# A nanobody against a Chloroflexota DUF4258 domain protein

The starting design was a 119-residue nanobody (VHH) set against a DUF4258 domain-containing protein from Chloroflexota.

Target sequence: MSANLVITDHARQRMARRNVSKQQLSFILEHGEETHCAGARLVHLRRKDIPEPLRRVDKFARLEGVTVVLSSDSPTVMTVWRNRRHGLRRIRDKPRYSC

Starting nanobody: QVKLQESGGGLVQPGGSLRLSCASSVPISIFKRLGWYRQAPGKQRELVAGIILSFIIRYADSVKGRFTISRDDAKNTVFLQMNSLTTEDTAVYYCNAGQKGRGGDADYWGQGTQVTVSS

Residues are numbered sequentially along each chain, without an antibody numbering scheme. All structures and all shifts in binding described here came from computation, and none was checked by experiment.

The nanobody sat mainly on its CDR2. Its I52 and L53 lay against target L29, while F55 and I56 met the surface around target P75. Binder I57, R58 and Y59 ran along the target's N-terminus, and K100 in CDR3 hydrogen-bonded to the backbone of target H31. Each round mutated the baseline, the best design up to that point, and was ranked against it.

## CDR2 and the target's N-terminus

Round 1 combined I to Y at position 56 with Y to I at position 59, and ranked about level with the baseline. Binder I56 had touched target L5, L70 and P75, whereas the tyrosine met A3, L5 and L29 and hydrogen-bonded to S26. Binder I59 formed a backbone hydrogen bond with target S2, but I52 and L53 lost hold of target L29. Gains and losses may have cancelled, and neither mutation was kept.

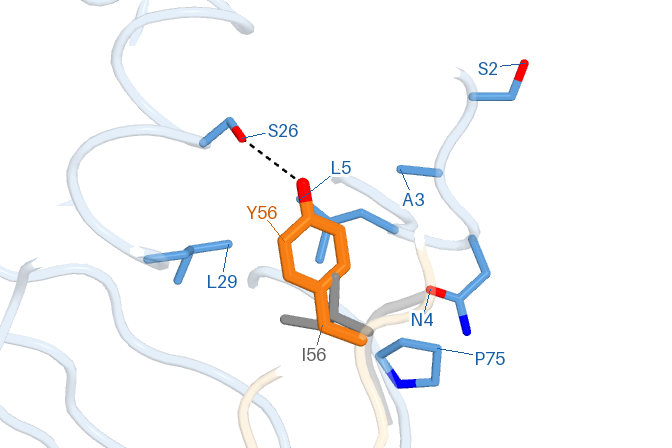
I to Y at position 56 near target A3, L5, S26 and L29, with the old side chain gray, the new one orange and target residues blue. Each close-up shows one of several predicted models, with close polar atoms joined by dashes; only those that persist from model to model count as bonds in the text.

Round 2 made three mutations, K to H at position 32, I to E at position 56 and R to Y at position 58, and ranked worse. No reliable pose emerged. Binder K32 had only grazed target E34, but the other mutations put a charge where I56 had met hydrophobic residues and removed R58's salt bridge to target E30. Burying a glutamate is usually costly, though its share here could not be separated.

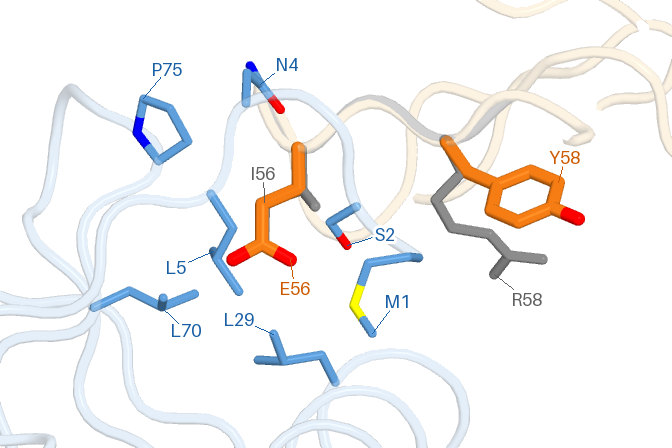
I to E at position 56 and R to Y at position 58, overlaid on the earlier pose near target M1, S2, L5, L70 and P75.

In round 3, L to N at position 53, F to S at position 55 and R to M at position 58 together ranked far worse. The variant could not be placed with confidence. Binder L53 had covered target L29 and E34, and F55 had rested on R41 and D73 through P75. Making both smaller and polar plausibly removed useful nonpolar surface, but no single mutation could be blamed.

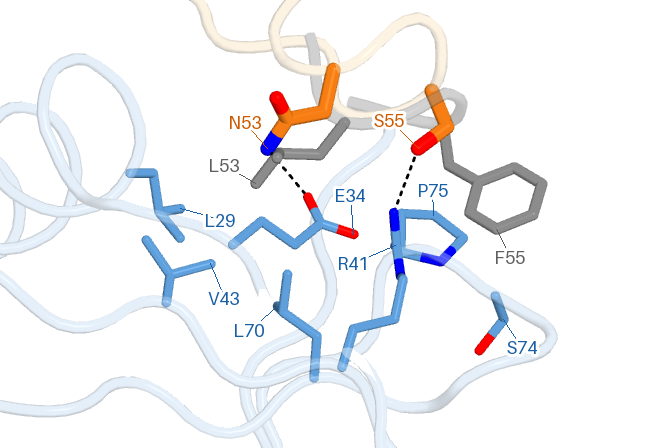
L to N at position 53 and F to S at position 55, with target L29, E34, R41, S74 and P75.

Round 4 tested I to V at position 57, and the ranking stayed about the same. The valine lost the isoleucine's packing on target N4, and its backbone pairing moved from target A3 to N4. The position seemed to work mostly through its main chain, which both residues could supply. The baseline retained I57.

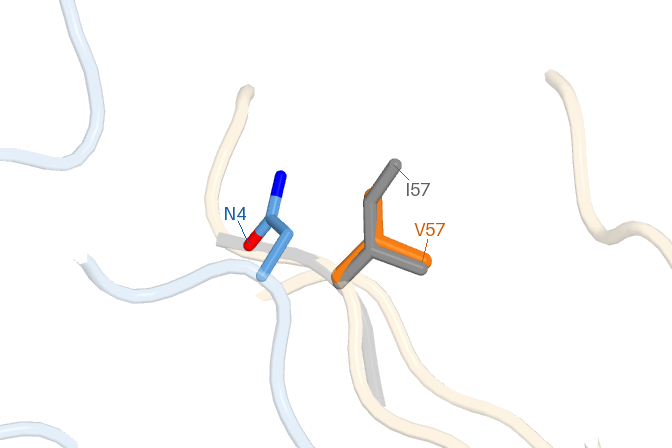
I to V at position 57 beside target N4.

## The L29 patch, the P75 loop and the charged edge

Round 5 brought I to L at position 52, Q to L at position 99 and R to D at position 102, and the result ranked far better. Binder L52 lay on target L29 as the isoleucine had, and position 99 made no lasting contact before or after. Where R102 had found no stable partner, D102 formed a salt bridge with target R46. Binder K100 also gained one with target D49. Improved charge pairing was a likely explanation, although the mutations were not tested separately. All three entered the baseline.

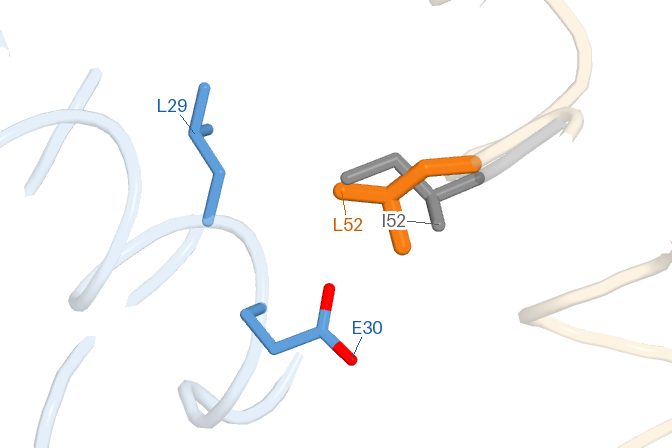
I to L at position 52 next to target L29 and E30.

The variant in round 6, with F to R at position 55 and K to N at position 100, ranked far worse and gave no dependable pose. Arginine would have brought a positive charge near target R41, where the phenylalanine had rested. Asparagine could not reproduce K100's salt bridge to target D49. Either change might have been responsible.

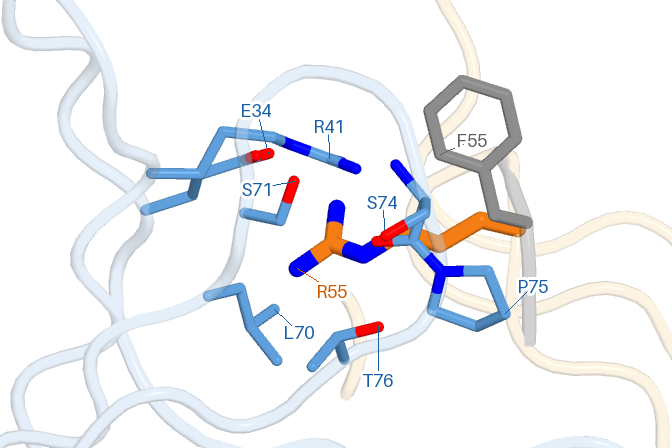
F to R at position 55, overlaid on the earlier pose among target E34, R41, S74 and P75.

Round 7 changed only L to F at position 53, and it too ranked far worse. The leucine had fitted against target L29 and E34, with a backbone hydrogen bond to R41. With phenylalanine, the pose became uncertain. Since both residues are hydrophobic, the trouble probably lay in size or shape.

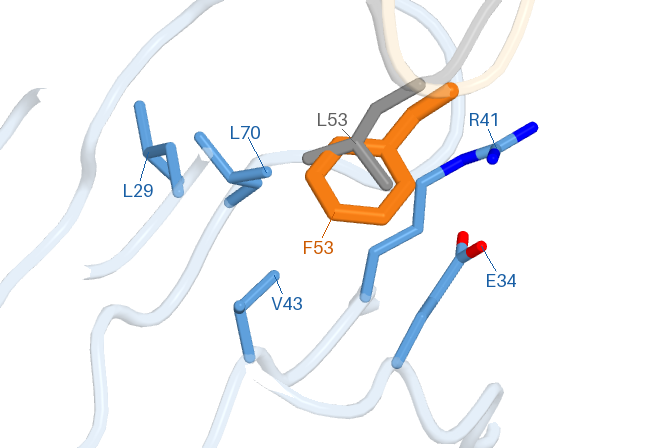
L to F at position 53 amid target L29, E34, R41, V43 and L70.

Round 8 paired L to F at position 53 with D to I at position 102 and ranked far worse, again without a trustworthy pose. Isoleucine had no charge to offer target R46. However, F53 alone had already caused a large drop, so this round said little about position 102.

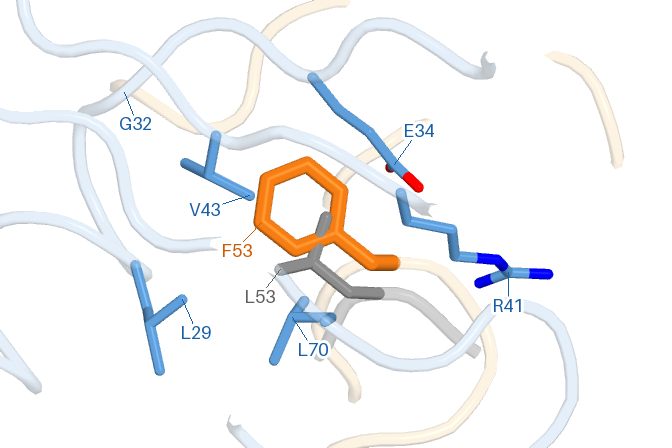
L to F at position 53, with target L29, G32, E34 and V43.

With F to I at position 55, round 9 ranked better. The isoleucine kept the backbone hydrogen bond to target N4 and the packing on S74 and P75, while giving up the ring's contacts with R41 and D73. A compact hydrophobic side chain apparently suited this loop, even though it touched fewer residues. I55 was carried forward.

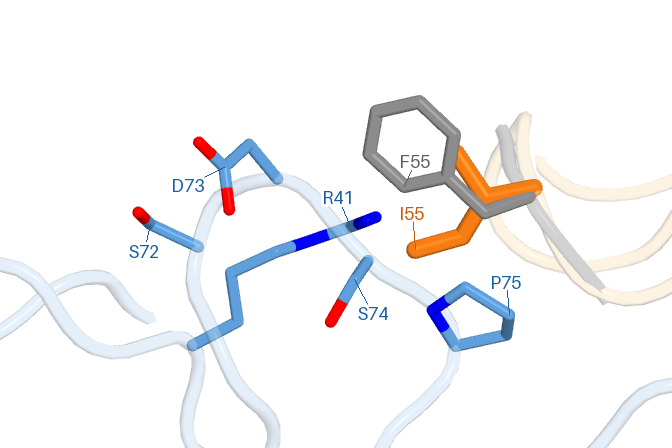
F to I at position 55 beside target R41, D73, S74 and P75.

Round 10, K to Q at position 100, ranked far worse. The lysine had hydrogen-bonded to the backbone of target H31, lain against E33 and formed a salt bridge with D49, despite the like charge of R46 nearby. With glutamine the nanobody shifted, and position 100 merely brushed target N83 and R84. This single mutation suggested that the lysine's charge helped anchor the pose.

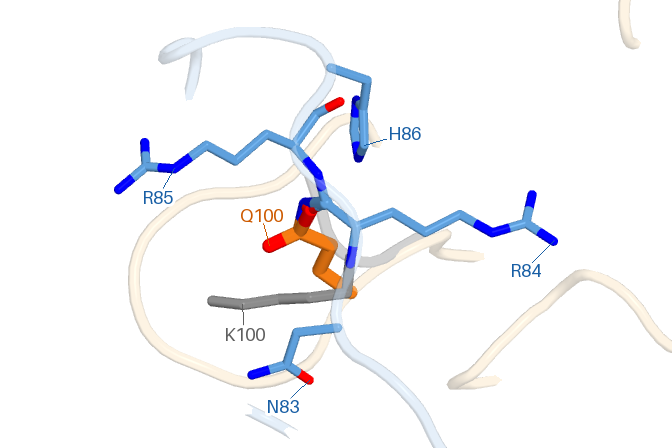
K to Q at position 100 near target N83 and R84, with the old binder overlaid on the new pose.

Round 11 joined R to Y at position 33 with K to G at position 100 and ranked far worse. No convincing placement was found. The mutations removed the charges behind two salt bridges, binder R33 to target E30 and binder K100 to target D49. The result agreed with round 10 but left the separate value of R33 unknown.

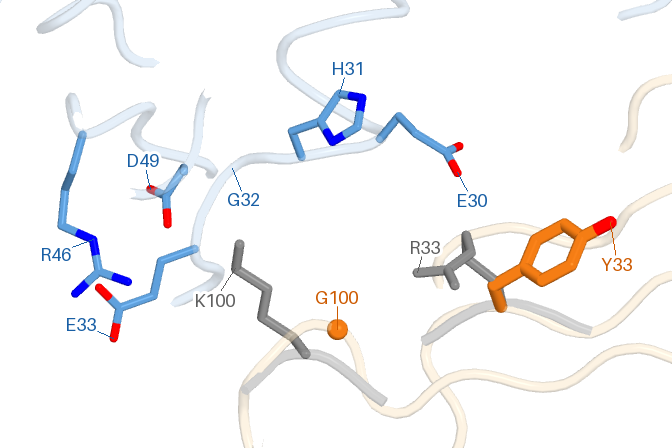
R to Y at position 33 and K to G at position 100, overlaid on the earlier pose near target E30, H31, E33 and D49.

## Along CDR2 and its flanks

For round 12, Y to K at position 59 left the ranking essentially unchanged. In this baseline, Y59 shared a backbone hydrogen bond with target S2, whereas the lysine only skimmed M1. Together with round 1, this suggested that little depended on the side chain here. The tyrosine stayed.

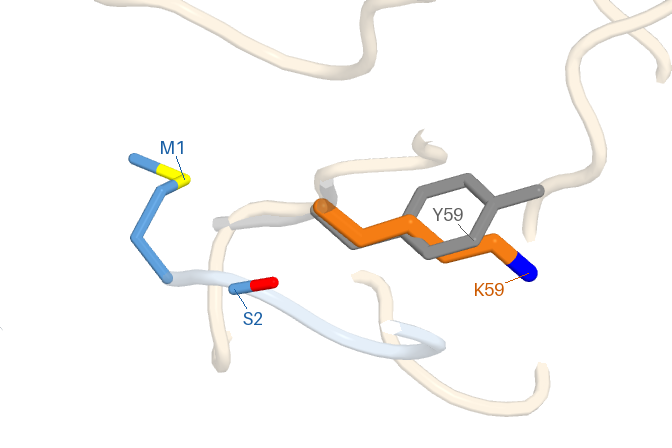
Y to K at position 59 by target M1 and S2.

Round 13 introduced L to R at position 52, which ranked far worse. The leucine had nestled against target L29 and E30, and the arginine variant had no reliable pose. Although E30 offered an opposite charge, the site seemed to need the compact nonpolar surface that leucine and isoleucine provided.

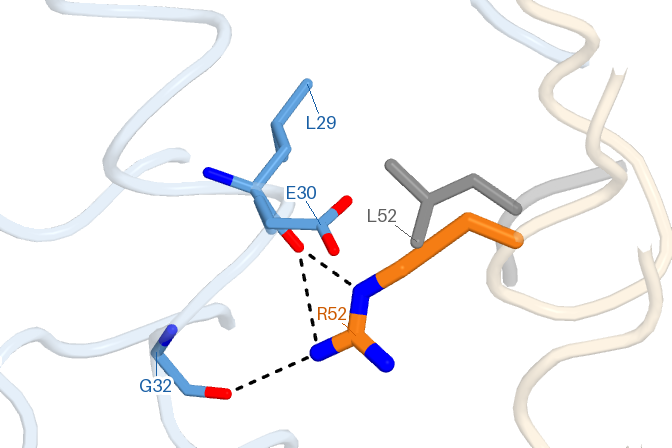
L to R at position 52 facing target L29, E30 and G32.

In round 14, R to M at position 58 and G to I at position 98 ranked better as a pair. The methionine traded a salt bridge with target E30 for packing on A3. Binder I98 lightly touched E30, where the glycine had made no consistent contact, and K32 lost a hydrogen bond to the backbone of target G32. The R58 salt bridge was evidently dispensable in this setting, perhaps because binder R33 also paired with E30. Neither mutation could be credited alone, and both joined the baseline.

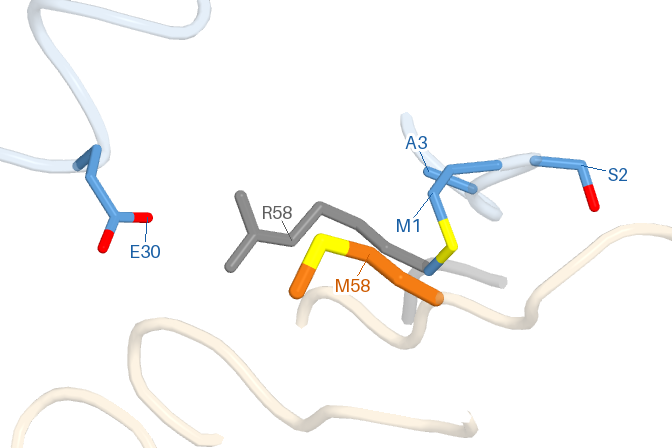
R to M at position 58 near target M1, S2, A3 and E30.

Round 15 swapped I to L at position 56 and ranked worse. The side chain's contact moved from target L5 to P75. Binder I57's backbone pairing slipped from target N4 to A3, Y59 lost its bond to S2, and L47 left M1. The different branching may have disturbed the alignment along the N-terminus, although the valine in round 4 had shown that this pairing could vary without much effect.

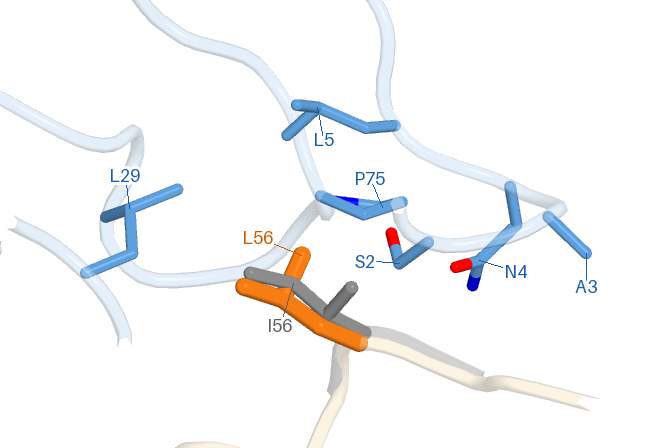
I to L at position 56 among target A3, N4, L5 and P75.

## The central contacts and CDR3

Round 16 combined L to F at position 53 with G to K at position 101, and ranked far worse. This time a pose was obtained, with F53 reaching target E34 and V43 as well as L29, while binder L52 lost contact with E30. The glycine had grazed target R46, and the lysine found no stable partner. The ring's extra contacts did not explain the drop, but the outcome matched both earlier F53 variants.

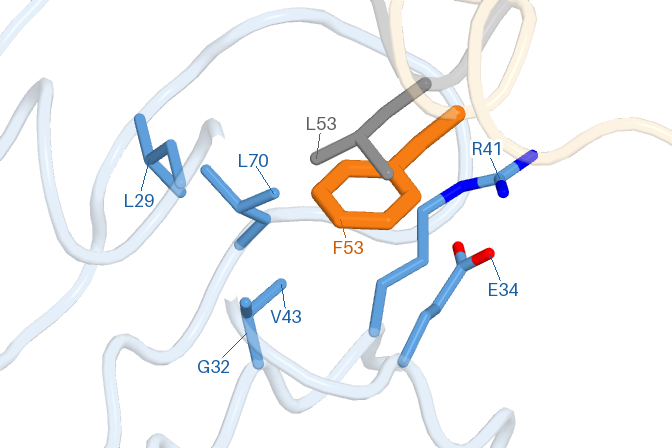
L to F at position 53 against target L29, E34, R41 and V43.

Round 17 carried S to Y at position 54, D to S at position 102 and G to T at position 103, and the trio ranked far worse. Position 54 made only glancing contact with target R41 either way. Binder D102 had formed salt bridges with target R46 and K48, which gave way to a backbone hydrogen bond with K48. T103 lost the glycine's faint contacts in the same area. The missing negative charge was the likeliest cause, though it was not isolated.

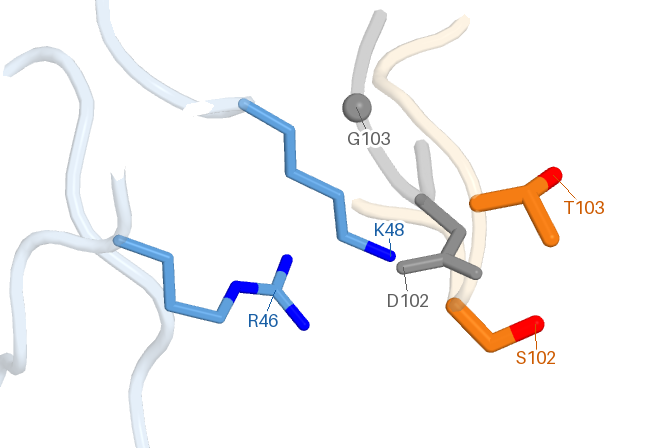
D to S at position 102 and G to T at position 103 beside target R46 and K48.

Round 18 tried I to T at position 57 and ranked about even with the baseline. The threonine preserved the backbone bonds to target N4 and replaced packing on that residue with a further hydrogen bond. As with valine, the main chain appeared to matter more than the side chain. The mutation was not adopted.

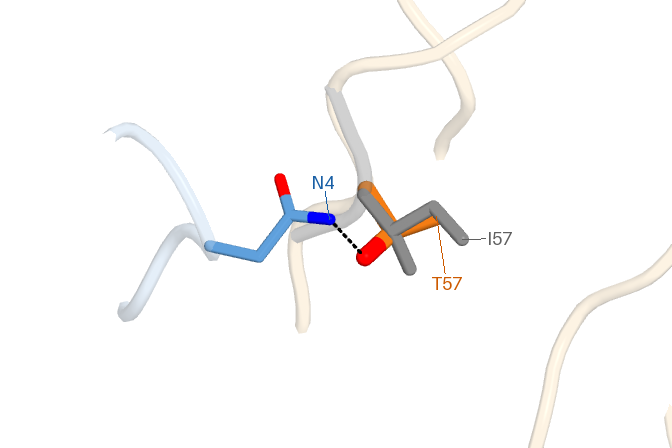
I to T at position 57 alongside target N4.

## The whole interface

The best design overall came from round 14. It carried L52, L99 and D102 from round 5, I55 from round 9, and M58 and I98 from round 14. It ranked far better than the start, and its interface was predicted with confidence.

Final nanobody: QVKLQESGGGLVQPGGSLRLSCASSVPISIFKRLGWYRQAPGKQRELVAGILLSIIIMYADSVKGRFTISRDDAKNTVFLQMNSLTTEDTAVYYCNAILKGDGGDADYWGQGTQVTVSS

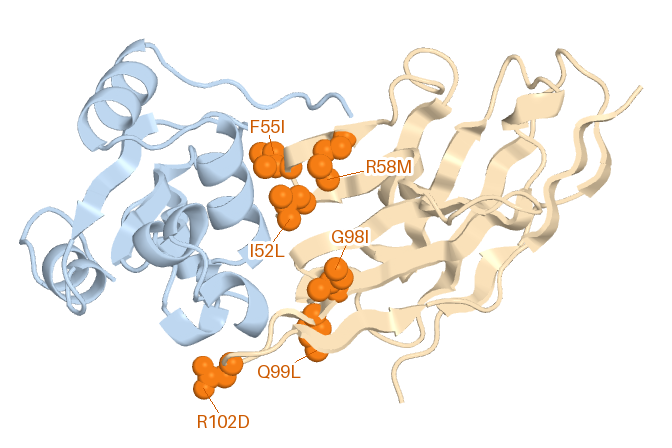
The final complex, with the target pale blue, the binder pale orange and side chains that differ from the start as orange spheres.

The predictions favored a binder with compact hydrophobic side chains in CDR2: leucines at positions 52 and 53 against target L29, isoleucine at 55 against S74 and P75, and isoleucine at 56 against L5. Binder positions 57 and 59 paired with the target's N-terminal backbone and tolerated the substitutions tried. Between them, methionine at 58 lay on target A3, though its benefit was seen only together with I98.

Beside this core, the predictions favored matched charges. Binder K100, facing target D49 and the H31 backbone, had the clearest support. Binder D102 against target R46 and K48, and binder R33 against target E30, were supported only by rounds with several mutations.

The changes to avoid, on these predictions, were arginine at binder position 52, phenylalanine at 53, leucine at 56 and loss of the lysine at 100. Polar or charged residues at 53 and 55, glutamate at 56 and neutral residues at 102 also appeared only in lower-ranked variants, but always alongside other mutations.